The target is 2,4-dihydroxyhept-2-ene-1,7-dioic acid aldolase from Alphaproteobacteria.

Target sequence: MTRSATTTIHSTKAGSYLQQLCKHFGHKVEADFTPNSGWIKFGFGRADLSAEPDCLKMTATSDDPQALATLKQVLASHLERFAFREDLRIDWKE

Starting antibody Fv, numbered sequentially along each chain: VH: QVKLVQSGAEVKKPGASVKVSCKASGYTFTKNSHAWVRQAPGQGLEWIGEITPRNKSRNYAQKFQGRATMTADTSTSTVYMELSSLRSEDTAVYYCARYTLGAWIEQVWGQGTTVTVSS VL: DIQMTQSPSSLSASVGDRVTITCQASQDIGFLMNWYQQKPGKAPKLLIYYTLFLVSGVPSRFSGSGSGTDYTFTISSLQPEDIATYYCQQDEGPPHTFGGGTKVEIK

The predicted pose of the binder on its target:
Amino acid sequence: MTRSATTTIHSTKAGSYLQQLCKHFGHKVEADFTPNSGWIKFGFGRADLSAEPDCLKMTATSDDPQALATLKQVLASHLERFAFREDLRIDWKE
Amino acid sequence: QVKLVQSGAEVKKPGASVKVSCKASGYTFTKNSHAWVRQAPGQGLEWIGEITPRNKSRNYAQKFQGRATMTADTSTSTVYMELSSLRSEDTAVYYCARYTLGAWIEQVWGQGTTVTVSS
Amino acid sequence: DIQMTQSPSSLSASVGDRVTITCQASQDIGFLMNWYQQKPGKAPKLLIYYTLFLVSGVPSRFSGSGSGTDYTFTISSLQPEDIATYYCQQDEGPPHTFGGGTKVEIK
């Protein structure tokens, strides 16, 4: 069964965070991006990202509940680090 | 099948250099990073460095900067690690490993190469 | 370099016991913790990837947890074939440092 989780984060740096996430993981796995959309293919799941001027949306997808939990943690931890100048709130909805 | 086969054991004197080879088969060599890890007798694992053949990226642990040199030969699917100015504390088993992030490729280790540095 | 403090350095337990090993990183590693098993004379074997993800073929008695700088590896019911040395490794960035190892023995 395919499962997904989505989070919407409000920031004027959404495009920058999208690029930082895709570039960071692109050294490790397949990833690509444009200024306002991107994706990261982990072997255990996938992240899809979109950016508007004040909003970053991330969707994590996996067939395995534990793999989905892992993917959410990995994405959130890295976004929080890249966003060190902001106090972002990352809440996932399934 | 996916394999990493390393060169044979070496005995060296202090001050010499050693070059260990690691030949890969069964996967797309240029899409994978390869790491070198050593283990001295009775000791833990120590990460030395990594090389990514496609973009020629190399990263070394600070302890090995200036002494370790990693190279790759894409035509033979072989990675090399050369360690210079050898000391007795460099006596160890040296492993190469295909190191990837992601689940489609299992992590693969070579059989190890024993390097002994003695007077 | 990120330093990995693994404890204990050794432990002895009975078959069926729960075994717990911890690793603390000197800085946040973003959930990118790996755990390895090594038997004498053999190359290390990856058991757990990214804190939680069990490598295919690894028994379900092995598990991991943690976040930030503090990570835990657990064997829920120790078996005789689990006698080995276990290592943590951070995969956040090079150098991909290992912990000092934990030697697990049967009483």

Every structure and binding outcome here comes from computational prediction rather than measurement.

The first trial makes H:K31R in the heavy chain and L:F53S in the light. H:Lys31 has no steady contact, while L:Phe53, in CDR-L2, rests against the target's Phe44 and Ala67 (target residues carry no prefix). The variant is predicted to be far better able to bind and becomes the baseline. H:Arg31 stays unengaged, and L:Ser53 hydrogen-bonds to Thr70. That bond, or relief from a bulky ring, may help, though neither substitution is tested alone.

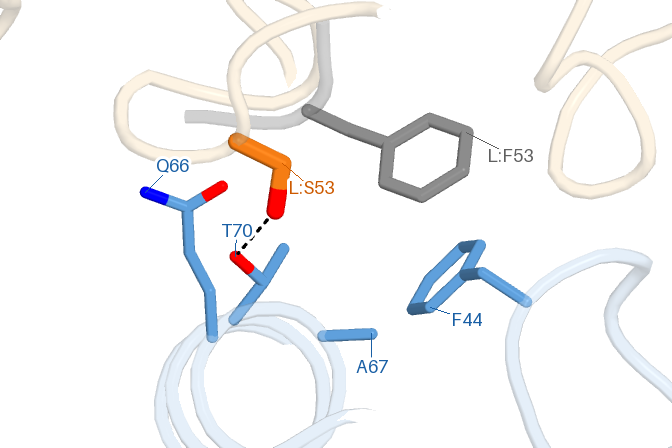
L:F53S beside Phe44, Ala67 and Thr70, with the old side chain gray, the new one orange and target residues blue. Throughout, dashed lines are the polar contacts of just the one model drawn; some don't hold up in repeat predictions, and the text doesn't count them.

Next come L:G30H and L:L32F in CDR-L1. L:Gly30 grazes Val74, Ser77, His78 and Arg81 along a helix, and L:Leu32 sits against Val74 and His78. Against the baseline, the pair is predicted to make a much poorer binder. No reliable pose emerges, perhaps because there is too little room for added rings.

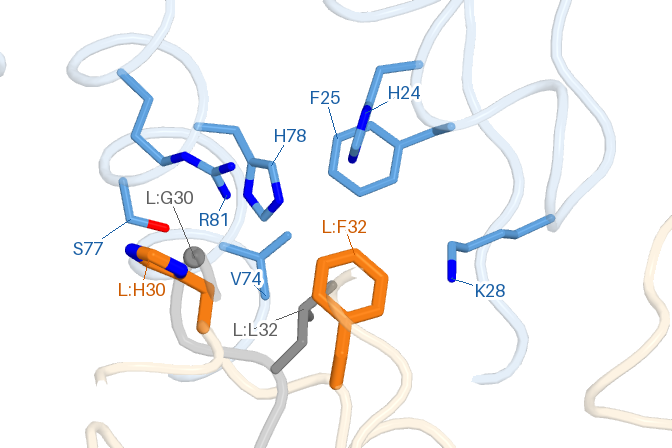
L:G30H and L:L32F near Val74, Ser77, His78 and Arg81.

L:L32E replaces the same leucine, alongside L:D91S in CDR-L3, where the backbone of L:Asp91 hydrogen-bonds to Lys28. In the model, this variant behaves as a badly compromised binder. L:Glu32 bonds to His24 and His78 and forms a salt bridge with Lys28, while L:Ser91 keeps the backbone bond. However, the leucine's Val74 contact and the L:Asp28 salt bridge to Arg81 disappear. The new polar contacts probably cannot repay those losses and the cost of burying a charge.

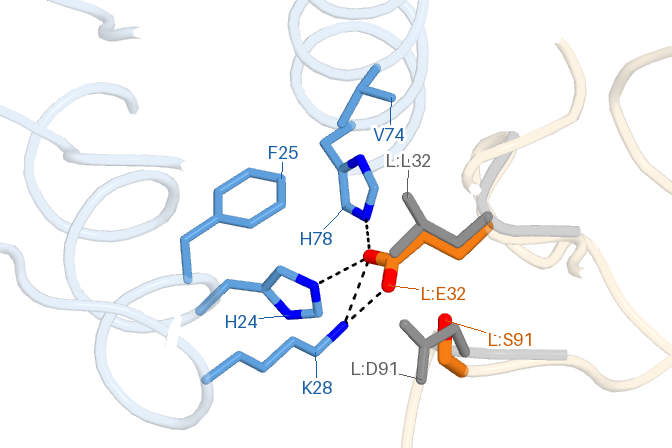
L:L32E and L:D91S with His24, Lys28, Val74 and His78.

H:L101F and L:L32W enlarge two leucines, one in CDR-H3 against Lys28, the other against Val74 and His78. The computed effect on binding is strongly unfavorable. The complex cannot be placed with confidence, and crowding at either site is a plausible cause.

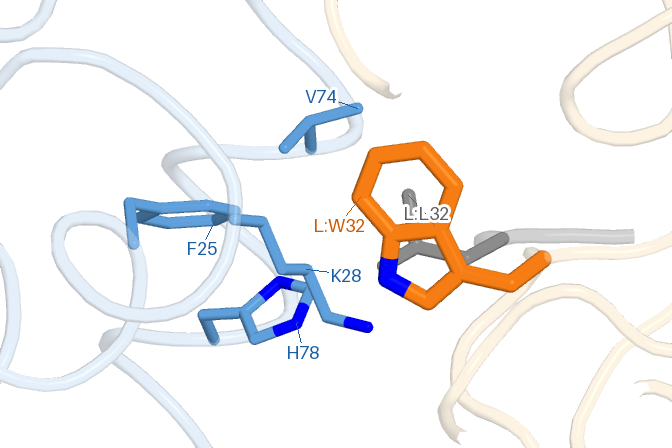
L:L32W among Phe25, Lys28, Val74 and His78.

H:G102Y comes with L:F31R. H:Gly102 brushes Val29, Gly43 and Phe44, and L:Phe31 lies on Gln73 and Val74. What the pair produces is far weaker predicted binding, with no trustworthy pose. Tyrosine may not fit where glycine does, and arginine may cover the helix less well than phenylalanine.

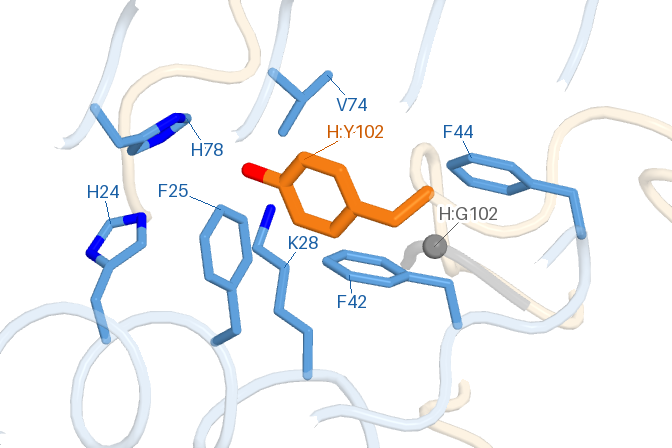
H:G102Y with Lys28, Phe42, Phe44 and other target residues.

The next trial combines H:A103T and L:E92N. H:Ala103 lightly touches Val29 and Gly43. L:Glu92 hydrogen-bonds to His24 and His78, pairs with Arg81 and holds Lys28 through its backbone. One would expect this variant to bind much more weakly than the baseline. H:Thr103 remains marginal. L:Asn92 keeps the Lys28 bond and hydrogen-bonds to Arg81, but both histidine bonds go, as do the Arg81 salt bridges from this position and L:Asp28. Losing the carboxylate is the likelier cause.

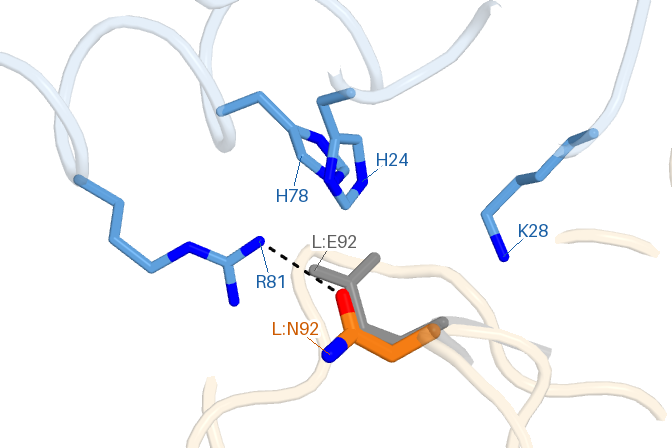
L:E92N facing His24, Lys28, His78 and Arg81.

L:E92F changes that same glutamate, together with L:L52K, at a leucine whose backbone bonds to Gln66. The variant is predicted to be far less able to bind. Its pose is uncertain, but a phenyl ring could supply none of the carboxylate's hydrogen bonds or charge.

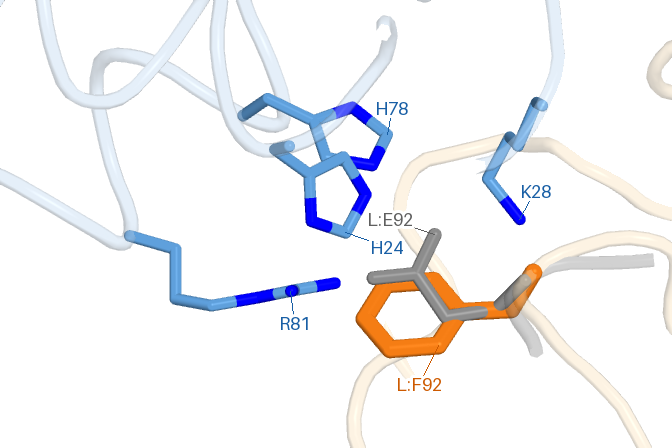
L:E92F laid onto the baseline pose, with His24, Lys28, His78 and Arg81.

L:D28N and L:L54F alter the aspartate paired with Arg81 and a leucine whose backbone bonds to Gln66. Relative to the baseline, the prediction is a poorer binder. L:Asn28 lies against Arg81 and bonds to it through the backbone, but the salt bridge is gone. L:Phe54 has no lasting contact, and L:Glu92 loses its packing against His78. The missing charge may account for part of the decline.

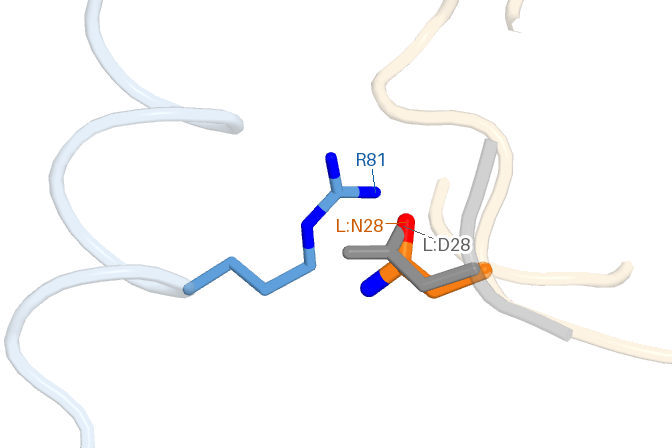
L:D28N beside Arg81.

H:R54K changes an unengaged CDR-H2 arginine, while L:Y50L replaces a tyrosine lying across Phe44, Thr70 and Val74. The modelled variant behaves as a severely compromised binder and finds no dependable pose. Leucine may be too small to stand in for the broad ring.

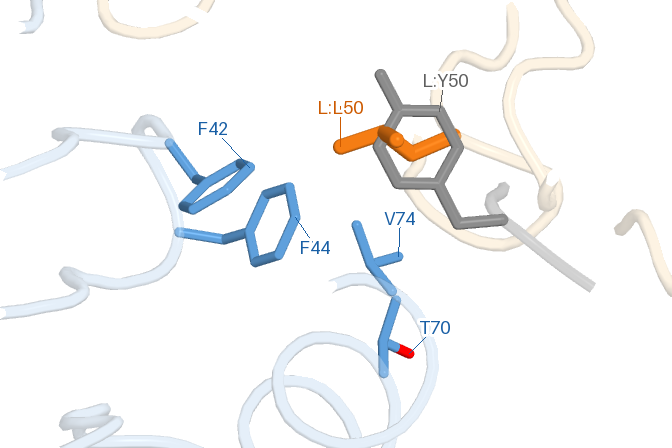
L:Y50L with Phe42, Phe44, Thr70 and Val74.

H:R54Y revisits that free arginine, and H:L101D replaces the leucine against Lys28. For binding, the prediction is highly unfavorable. H:Tyr54 gains a bond to the Lys28 backbone and contacts with Val29 and Glu30, but H:Asp101 disengages instead of pairing with the lysine. That position may prefer a nonpolar side chain.

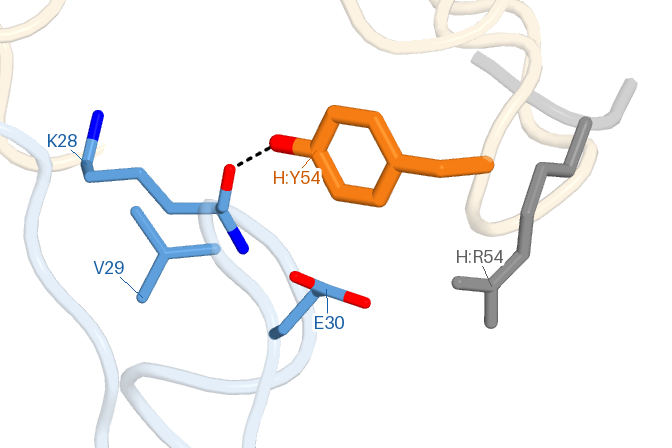
H:R54Y near Lys28, Val29 and Glu30.

L:I29R and L:D91S change an isoleucine that just reaches Arg81 and the aspartate whose backbone holds Lys28. The result is much weaker computed binding. L:Arg29 still only grazes Arg81, and L:Ser91 loses steady contact, although the L:Gly30 backbone gains a bond to Ser77. Both substitutions make the binder more positive, which probably suits Lys28 and Arg81 poorly.

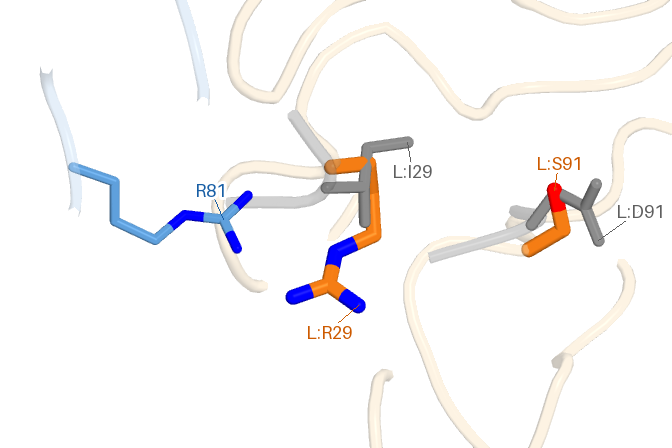
L:I29R and L:D91S shown with Arg81.

H:L101V shortens the leucine on Lys28, and L:S53L replaces the serine bonded to Thr70. This variant is expected to bind more tightly, and both substitutions enter the baseline. H:Val101 only skims Lys28 and Val29, whereas L:Leu53 nestles among Phe44, Gln66, Ala67 and Thr70. Nearby, L:Phe31 takes over the Thr70 contact from L:Tyr50, L:Gly30 bonds to Ser77, and L:Leu52 settles against Gln66 as the CDR-L2 backbone bonds to that residue go. Leucine plausibly fills this patch better than serine, without phenylalanine's rigid bulk.

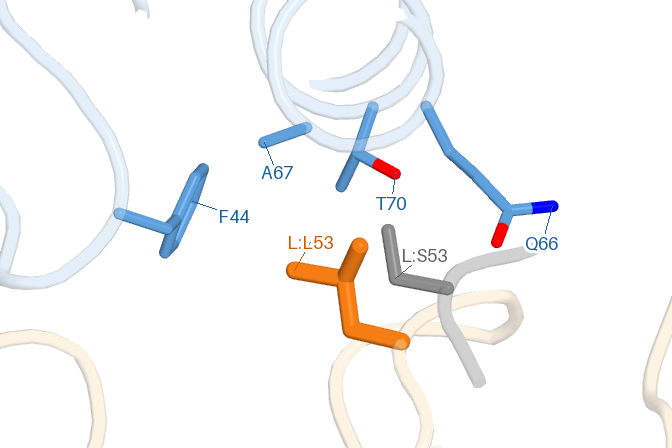
L:S53L among Phe44, Gln66, Ala67 and Thr70.

L:D28G and L:Y50L replace the aspartate paired with Arg81 and the tyrosine on Phe44. They are predicted to leave the antibody far less able to bind. L:Gly28 keeps only a backbone bond to Arg81. L:Leu50 reaches Phe44 and Thr70, but L:Tyr49 loses Phe44, L:Leu32 loses Val74 and L:Gly30 loses Ser77, suggesting a general loosening.

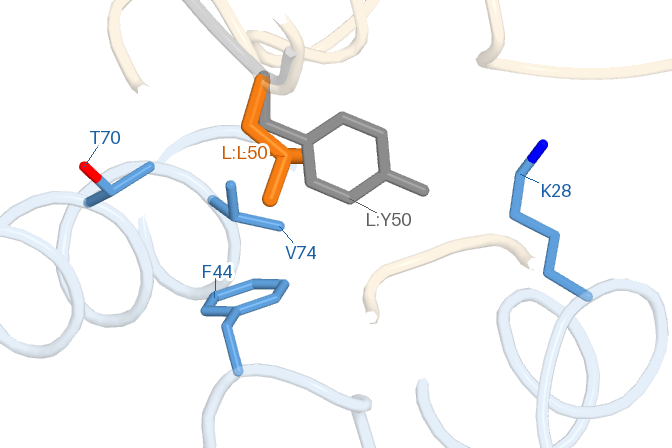
L:Y50L with Lys28, Phe44, Thr70 and Val74.

H:G102L and L:Y50D change a glycine now bonded backbone to backbone with Gly43, and again the tyrosine on Phe44. Against the baseline, this is predicted to be a much poorer binder, with no convincing pose. Leucine could obstruct the close backbone approach, and aspartate would put charge against a hydrophobic ring.

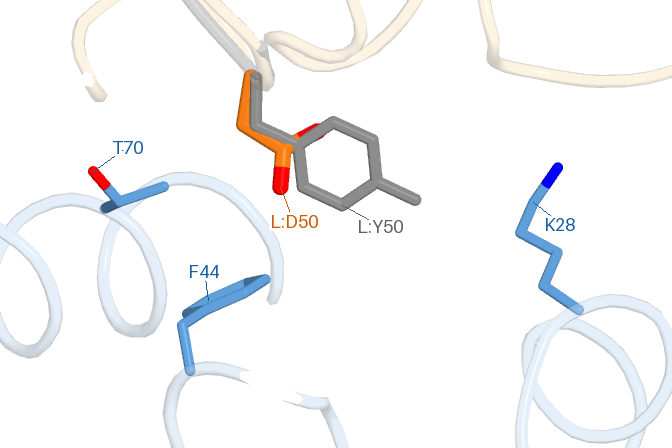
L:Y50D laid onto the baseline pose, with Lys28, Phe44 and Thr70.

H:W104G in CDR-H3 and L:P94D in CDR-L3 replace residues with no steady target contact. In the model, the variant behaves as an improved binder and becomes the baseline. H:Gly104 just brushes Gly43 and L:Asp94 remains unengaged, so the contacts do not explain the gain.

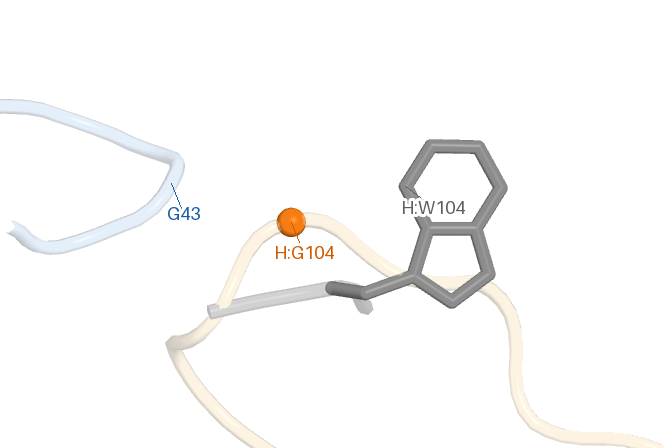
H:W104G near Gly43.

The best design therefore carries H:K31R, H:L101V, H:W104G, L:F53L and L:P94D. It is predicted to bind far better than the starting antibody, with a confidently modelled interface.

Its sequence is: VH: QVKLVQSGAEVKKPGASVKVSCKASGYTFTRNSHAWVRQAPGQGLEWIGEITPRNKSRNYAQKFQGRATMTADTSTSTVYMELSSLRSEDTAVYYCARYTVGAGIEQVWGQGTTVTVSS VL: DIQMTQSPSSLSASVGDRVTITCQASQDIGFLMNWYQQKPGKAPKLLIYYTLLLVSGVPSRFSGSGSGTDYTFTISSLQPEDIATYYCQQDEGDPHTFGGGTKVEIK

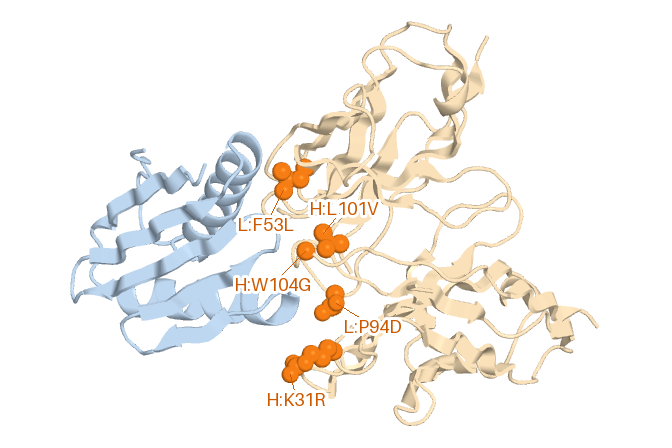
The whole final complex, with the target pale blue, the binder pale orange and side chains that differ from the start as orange spheres.

The predictions favor an interface carried mostly by the light chain. Its polar part calls for acids: L:Asp28 and L:Glu92 pair with Arg81, the glutamate also bonds to His24 and His78, and the backbones of L:Asp91 and L:Glu92 hold Lys28. Its hydrophobic part calls for aromatic rings, with L:Tyr49 and L:Tyr50 on Phe44 and L:Phe31 on the helix, and for medium aliphatic side chains, with L:Leu32 on Val74 and His78 and L:Leu53 between Phe44 and Thr70. Glycine appears to suit the close backbone approaches of L:Gly30 to Ser77 and H:Gly102 to Gly43.

Because the substitutions come in pairs, each preference is an inference. Together, the predictions argue against removing those acids, adding positive charge to CDR-L1, enlarging the two glycines, putting a ring or an acid in place of L:Leu32, or giving up the ring of L:Tyr50.